Substitutions in a nanobody against a YCII-related domain-containing protein

The target is a YCII-related domain-containing protein from Alphaproteobacteria.

Target sequence: MLFVIYGIDKPDSPIRNRLIDQHRAHMDAGPIPVVASGPLMDDQGEQMVGSIIIVDCENRRTVDQVMVDEPFNVAGLYESLTINRWHQRVGKTWGASRKRVSVKLA

Starting nanobody, numbered sequentially along the chain: EVQLVESGGGLVQPGGSLRLSCTTSTSIFSESSFGWYRQAPGKQRELVASILRLGIAYYADSMKGRFTISRDNARNTVFLEMNNLTTEDTAVYYCNAFGLEESGRFRSYWGQGTQVTVSS

Predicted starting complex, target first:
Amino acid sequence: MLFVIYGIDKPDSPIRNRLIDQHRAHMDAGPIPVVASGPLMDDQGEQMVGSIIIVDCENRRTVDQVMVDEPFNVAGLYESLTINRWHQRVGKTWGASRKRVSVKLA
Amino acid sequence: EVQLVESGGGLVQPGGSLRLSCTTSTSIFSESSFGWYRQAPGKQRELVASILRLGIAYYADSMKGRFTISRDNARNTVFLEMNNLTTEDTAVYYCNAFGLEESGRFRSYWGQGTQVTVSS
């Protein structure tokens, strides 16, 4: 089962640059496998403006418990943060290169 | 109703020190990470420091070792120790409690703020 964690940064926040190592450590050490993640960029590709994180987890509550202690979230980086279950219908790169994501139970 | 009670603000001379406190109920405290924010007149509210439920602390770069956040779980209290204060530290300081509701939503509670004034 996949969940998408989608965050939009507050404008001009220094938190992302300051806490990136702590963020990575938290997500890497956590109980949920991260299938894909990276910053959202502005259209020029010059500034990071958010996060997208896709996780393989069987229930929403586990994702919420990981994110409640996540350094960016705790420090108030995000203007908005949305977590939704995601069903991949299209995209061979996800199915081919992401073993956990490509295990379709649908 | 959830209440965060800040205290310890006041008037202090440059180079002085203050200790801010933030207290809430046991249930809110135990399930929250905390942050201190400040807002000077005409400026945006900014993070000063945050402390996770497990005690890991983060600081804004501008605070560079002058400020220390800590939590006393036995007293349901979060502290901000502020040393070597300057007039640029003059602001209203707010306590923030961040956590997860039973509904599964992330939530923040804010205190009413405590005024810190650094003036000679």
């Amino acid at each position: 089962m996949l969940f998408v964690i989608y965050g939009i940064d507050k404008p001009d926040s220094p938190i992302r640059n300051r806490l990136i190592d702590q963020h990575r450590a938290h997500m890497d050490a956590g109980p949920i496998p991260v299938v894909a993640s990276g910053p959202l960029m502005d259209d020029q590709g010059e500034q990071m403006v958010g996060s997208i994180i896709i996780v393989d987890c069987e229930n929403r509550r586990t994702v919420d418990q990981v994110m409640v202690d996540e350094p960016f979230n705790v420090a108030g980086l995000y203007e908005s943060l949305t977590i939704n279950r995601w069903h991949q219908r299209v995209g061979k790169t996800w199915g081919a290169s992401r073993k956990r994501v490509s295990v379709k139970l649908a | 109703e959830v209440q965060l009670v800040e205290s310890g603000g006041g008037l202090v001379q440059p180079g002085g020190s203050l200790r801010l406190s933030c207290t809430t109920s046991t249930s809110i405290f135990s399930e929250s990470s905390f942050g201190w924010y400040r807002q000077a007149p005409g400026k945006q509210r900014e993070l000063v420091a945050s402390i996770l439920r497990l005690g890991i602390a983060y600081y804004a770069d501008s605070m560079k070792g002058r400020f220390t956040i800590s939590r006393d779980n036995a007293r349901n209290t979060v502290f901000l120790e502020m040393n070597n204060l300057t007039t640029e530290d003059t602001a209203v300081y707010y306590c923030n409690a961040f956590g997860l509701e039973e509904s599964g939503r992330f939530r923040s509670y804010w205190g009413q703020g405590t005024q810190v004034t650094v003036s000679s």

All structures and binding outcomes are computational estimates, and none has been measured.

The first variant carries L100P in the binder's CDR3, where Leu100 rests on the target's helical residues Asp64 and Val68. The substitution probably leaves the binder holding the target far less tightly. No reliable binding orientation emerges, so the cause is uncertain, though proline may restrict the loop unfavorably in this setting. The starting sequence remains the working design.

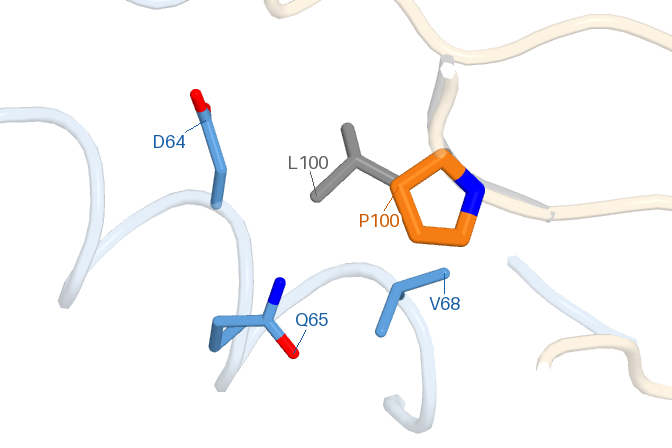
L100P overlaid on the earlier pose near target Asp64, Gln65 and Val68, with the old side chain gray, the new one orange and target residues blue. Dashes in these pictures mark polar contacts in a single prediction; the description keeps to bonds found in a majority of the models.

F98M replaces a CDR3 phenylalanine that lies against target Val68, Asn73 and Val74. In models of the complex, this variant binds far less favorably than the working design and is dropped. It cannot be placed with confidence, which suggests that flexible methionine is a poor stand-in for the flat ring here.

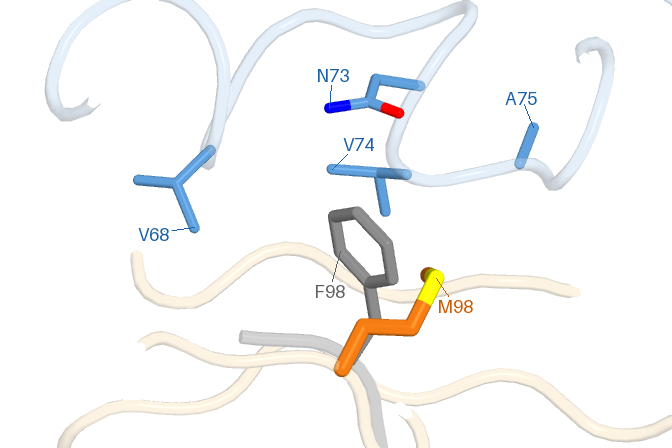
F98M overlaid on the earlier pose, with target Val68, Asn73, Val74 and Ala75.

F98L puts leucine in place of the same ring, next to target Val68, Asn73 and Val74. The result is a much weaker predicted binder, and Phe98 stays. The placement is again unresolved, so hydrophobic character alone appears insufficient at this position in the starting sequence.

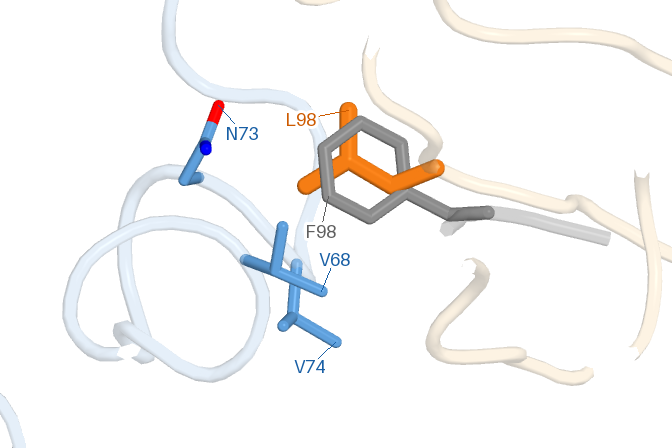
F98L with target Val68, Asn73 and Val74.

The next variant combines F98L with L52S and L54K in CDR2. Binder Leu52 shares target Val74 with Phe98, while Leu54 has no lasting contact. Predicted affinity rises, and this becomes the working design. The binder shifts on the target: Leu98 lies against Asn73, Ser52 stays on Val74, and Lys54 grazes Asp69. Binder Ser50 now meets target Val74 and hydrogen-bonds to its backbone, and binder Arg53 reaches Val68, while binder Tyr58 loses Gln22 and Leu100 loses Val68. Since F98L alone is harmful, the CDR2 changes presumably permit an arrangement that suits leucine, although their separate effects are unknown.

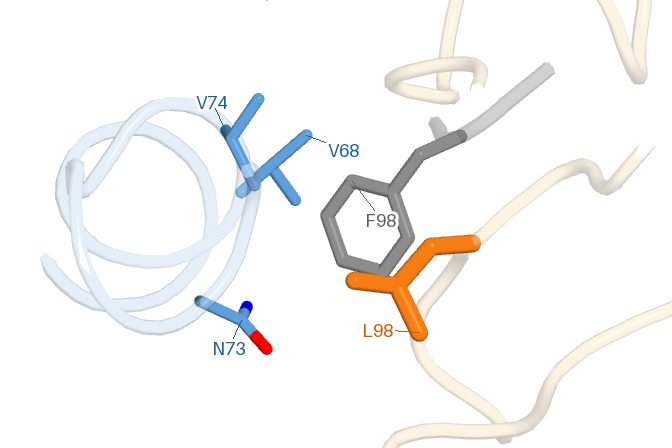
F98L in the combined variant, with target Val68, Asn73 and Val74.

L100P is now made in this background, where Leu100 contacts only target Asp64. It is expected to tighten binding and is carried forward. Pro100 keeps the Asp64 contact. With leucine already away from target Val68, there may be little packing to lose, and proline may stiffen the loop in a useful shape. The same substitution thus has opposite predicted effects in the two backgrounds.

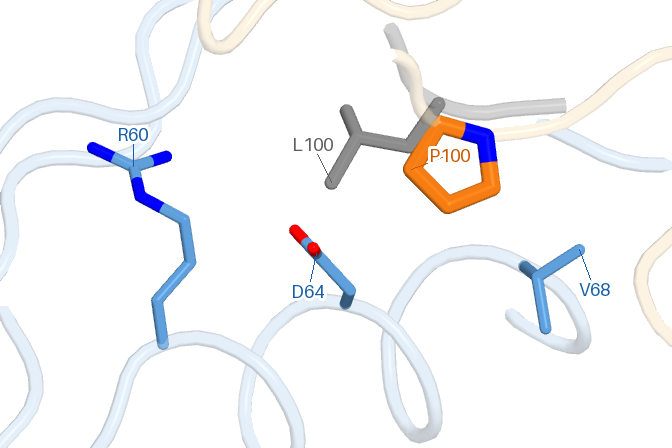
L100P with target Arg60, Asp64 and Val68.

S30R changes a CDR1 serine that has no persistent contact with the target. The modelled variant binds about as favorably as the working design and is not adopted. Arg30 finds no steady partner either, which probably explains why the added charge matters little.

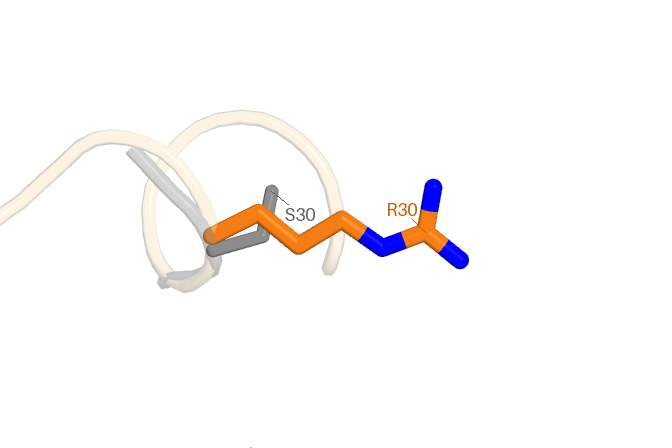
S30R, with no target residue close enough to be drawn.

S33A, L98F and P100A are introduced together, at binder positions that contact target Val74, Asn73 and Asp64, respectively. This variant is a weaker predicted binder and is set aside. Ala33 only brushes target Val68 and Val74, Phe98 meets Asn73 and Val74, and Ala100 remains on Asp64. Binder Phe106 loses its backbone hydrogen bond with target Leu81, suggesting a disturbance of CDR3 that cannot be assigned to any one substitution.

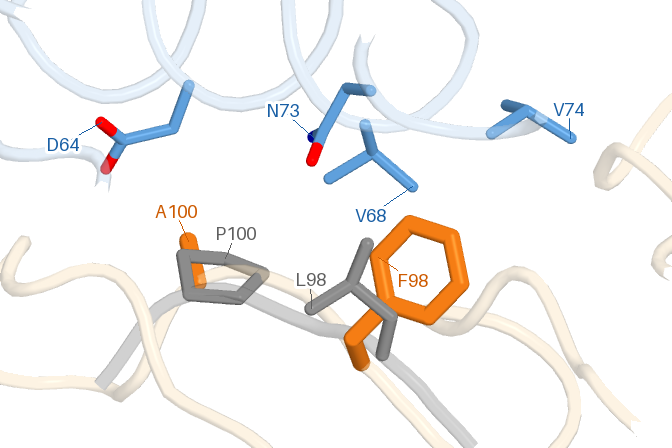
L98F and P100A with target Asp64, Val68, Asn73 and Val74.

L98F alone restores the aromatic ring where binder Leu98 touches target Asn73. Computed affinity falls, so leucine is retained. Phe98 also contacts Asn73, and binder Pro100 even gains target Val68, so the contacts do not explain the loss. The preferred shape at position 98 seems to depend on the surrounding sequence.

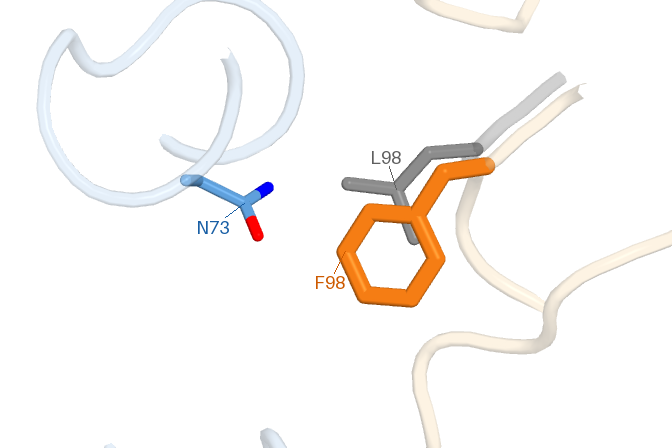
L98F with target Asn73.

G104D alters a CDR3 glycine whose backbone hydrogen-bonds to that of Ile83, in a target strand. Binding is predicted to become far looser, and Gly104 is kept. The model finds no dependable placement. Glycine's small size and conformational freedom may be needed for the backbones to pair, and aspartate offers neither.

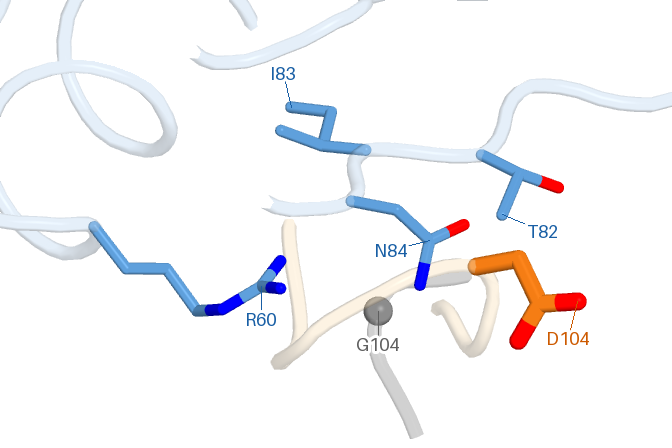
G104D overlaid on the earlier pose, with target Arg60, Thr82, Ile83 and Asn84.

G99L adds a side chain to another CDR3 glycine, which only skims target Val68. In the modelled complex the variant binds more favorably, and it becomes the working design. Leu99 itself still makes only marginal contact with Val68, but binder Arg53 now lies against target Gln65. The benefit may be indirect, with leucine helping to position the loops.

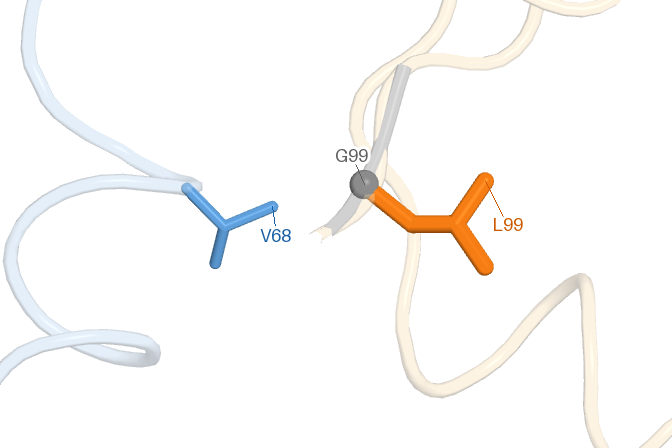
G99L with target Val68.

S30R, S33A and E102S are combined next. Binder Ser33 hydrogen-bonds to the backbone of target Val68 and touches Val74, whereas binder Ser30 and Glu102 have no regular target partners. The variant is a comparable predicted binder, leaving the working design unchanged. Ala33 keeps the Val74 contact without the hydrogen bond, and Arg30 and Ser102 remain unengaged. That bond may be dispensable, unless the other changes offset its loss.

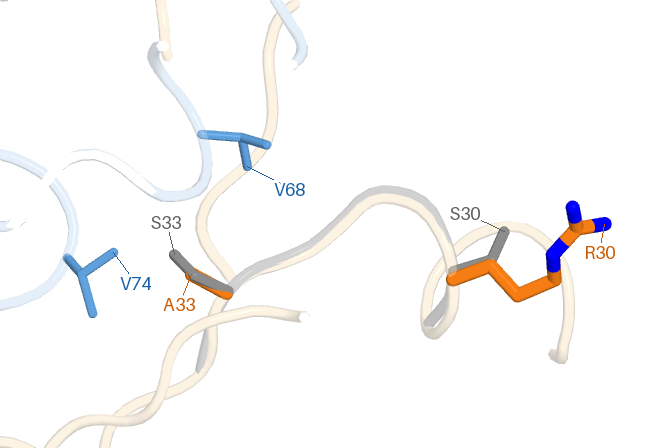
S33A and S30R with target Val68 and Val74.

S33G removes the CDR1 side chain that sits by target Val68 and Val74. Predicted affinity drops, and Ser33 stays. Gly33 has only a glancing contact with Val68, while binder Ser52 and Arg53 lose their packing against target Asp69 and Gln65, respectively. A small side chain here appears to help seat CDR2 as well as meeting target Val74.

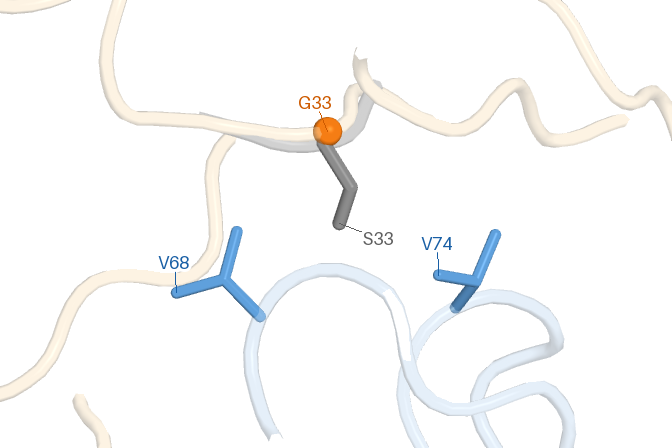
S33G with target Val68 and Val74.

S52L restores the original leucine where binder Ser52 now rests against target Asp69. The reversion is expected to weaken binding greatly and is discarded. Leu52 touches both Asp69 and Val74 of the target, so added contact does not guarantee a gain. In the shifted arrangement, a bulky nonpolar group may crowd the site or shield the aspartate's charge from water.

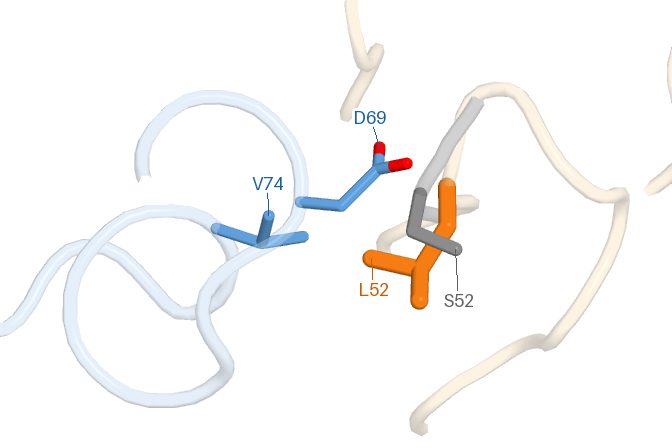
S52L with target Asp69 and Val74.

Another variant carries S33V, I51W and R105T. Beforehand, binder Ser33 engages target Val68 and Val74, Ile51 in CDR2 scarcely reaches Val74, and Arg105 in CDR3 lies on target Thr82. Modelled binding is far less favorable, and none of the changes is kept. No trustworthy arrangement is found. Branched valine or large tryptophan could crowd the site, and threonine could lose the strand contact, but these effects cannot be separated.

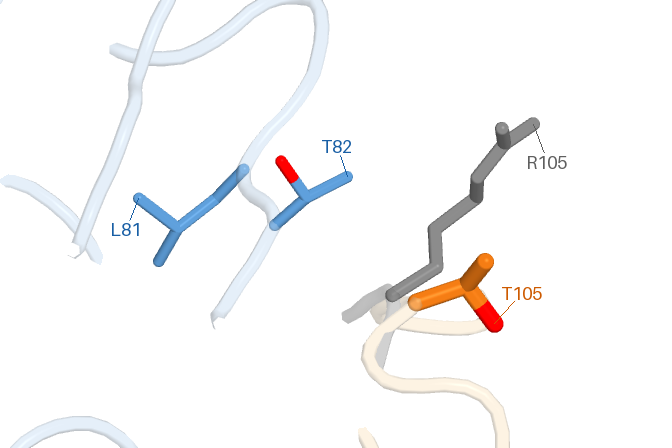
R105T overlaid on the earlier pose, with target Leu81 and Thr82.

E31I replaces a CDR1 glutamate that forms a salt bridge with target Arg61. The resulting binder is predicted to be about as strong as the working design, which keeps Glu31. Ile31 gives up the bridge and lightly touches target Val68. The charge pair may contribute little overall, as is common when water competes for both partners.

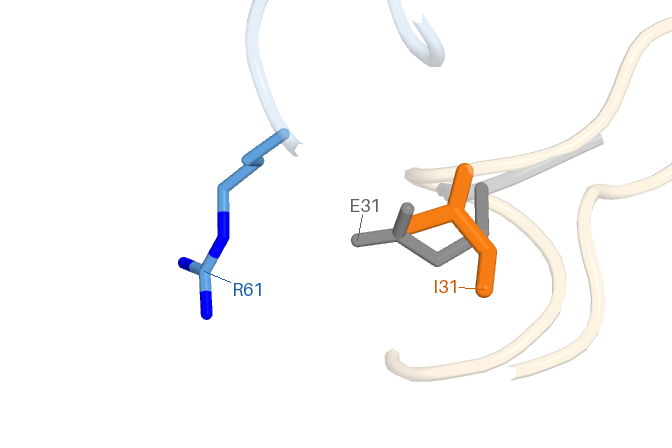
E31I with target Arg61.

S33L, R53F and F106M change all three loops at once. Binder Ser33 sits at target Val68 and Val74. Binder Arg53 lies along target Gln65, Val68 and Asp69, with hydrogen bonds to Gln65 and Asp69 and a salt bridge to the latter. Binder Phe106 covers target Asp64, Met67, Val68, Leu81 and Ile83. Computed affinity falls sharply, and the variant is dropped.

Leu33 meets target Asn73 and Val74, Phe53 stays on Val68 and Asp69 without the polar bonds, and Met106 retains only Leu81, including the backbone bond. Binder Leu98 and Arg105 also lose their packing. New contacts from binder Ser52 and Lys54 to target Asp69, and from binder Ser103 to target Asn84, do not compensate. Both the lost charge pairing and the reduced hydrophobic coverage are plausible causes.

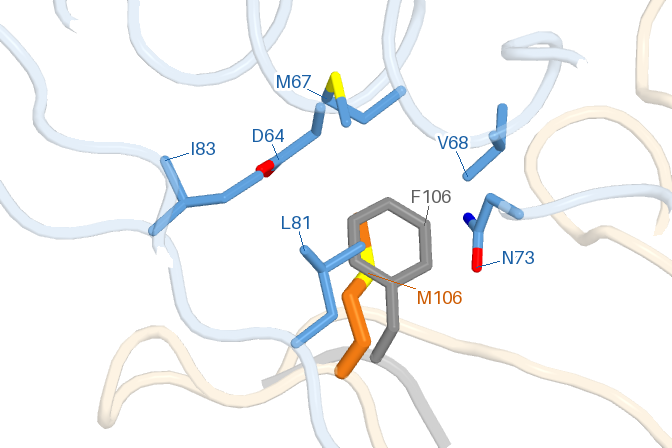
F106M with target Asp64, Met67, Val68, Asn73, Leu81 and Ile83.

S33A on its own removes the hydroxyl from the serine that bonds to the target's Val68 backbone and touches Val74. It probably leaves binding about as tight, and Ser33 is retained. Ala33 still contacts Val74. Taken with the glycine result, this suggests that modest packing matters more here than the hydrogen bond.

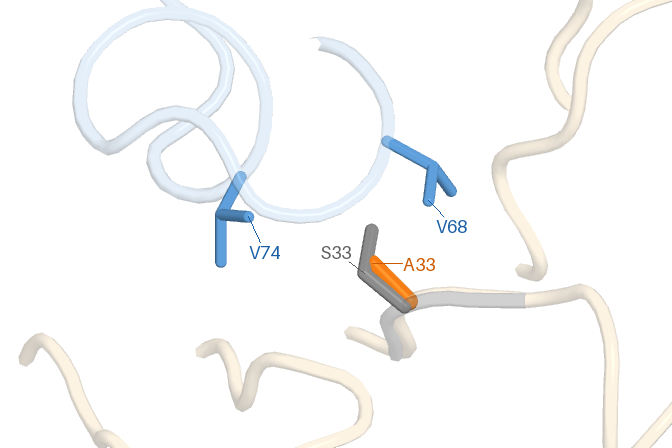
S33A with target Val68 and Val74.

F106V shrinks the CDR3 residue that spans target Asp64, Met67 and Val68 on the helix and Leu81 and Ile83 on the strand. In the computed complex, the variant binds far less favorably and is not taken up. Its position on the target is undetermined, plausibly because valine is too short to cover this largely hydrophobic surface.

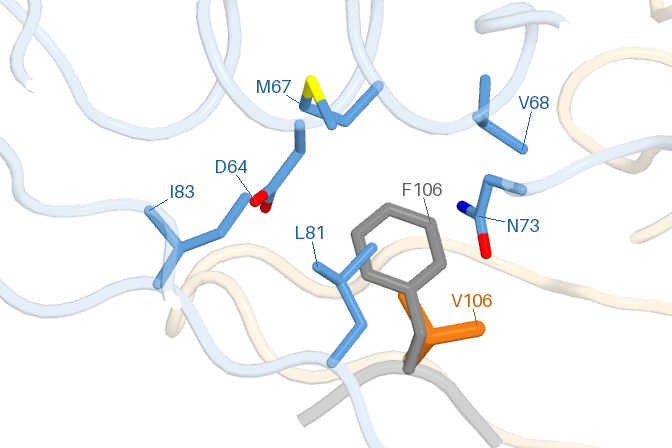
F106V overlaid on the earlier pose, with target Asp64, Met67, Val68, Asn73, Leu81 and Ile83.

The best design overall carries L52S, L54K, F98L, G99L and L100P. Its interface is modelled with confidence, and its predicted binding is far better than that of the starting nanobody.

Final sequence: EVQLVESGGGLVQPGGSLRLSCTTSTSIFSESSFGWYRQAPGKQRELVASISRKGIAYYADSMKGRFTISRDNARNTVFLEMNNLTTEDTAVYYCNALLPEESGRFRSYWGQGTQVTVSS

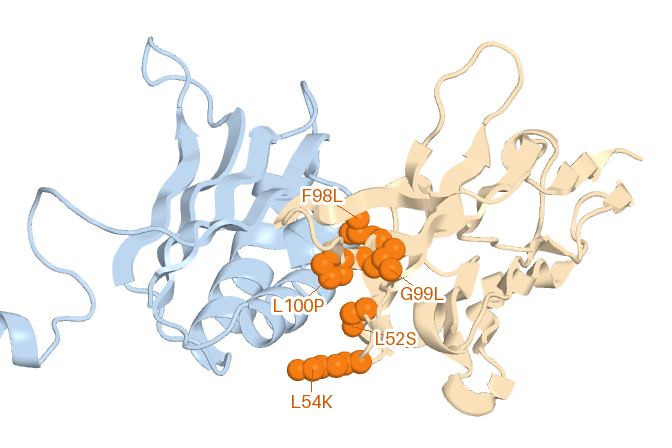
The final complex, with the target pale blue, the binder pale orange and side chains that differ from the start as orange spheres.

The predictions favor a binder that engages both the target's helical surface and the adjoining strand. A large aromatic side chain at binder position 106 covers target Met67, Val68, Leu81 and Ile83, while the backbones of binder Gly104 and Phe106 pair with the strand. Arginine at binder position 53 complements target Asp69 and Gln65, although its contribution is never isolated. Binder Ser50 bonds to the backbone of target Val74, Tyr58 covers target Leu19, Pro71 and Val74, and Asp61 pairs with target Arg18, but these three binder positions are not varied.

In the final arrangement, the models prefer serine or alanine at binder position 33, serine at 52, leucine at 98 and 99, and proline at 100. Positions 30, 31 and 102 appear tolerant of the changes tried. The predictions argue against glycine at 33, a return to leucine at 52 or phenylalanine at 98, aspartate at 104 and a short side chain at 106. The preferences at 98 and 100 appear only after the CDR2 changes, so these residues are best chosen together with that loop.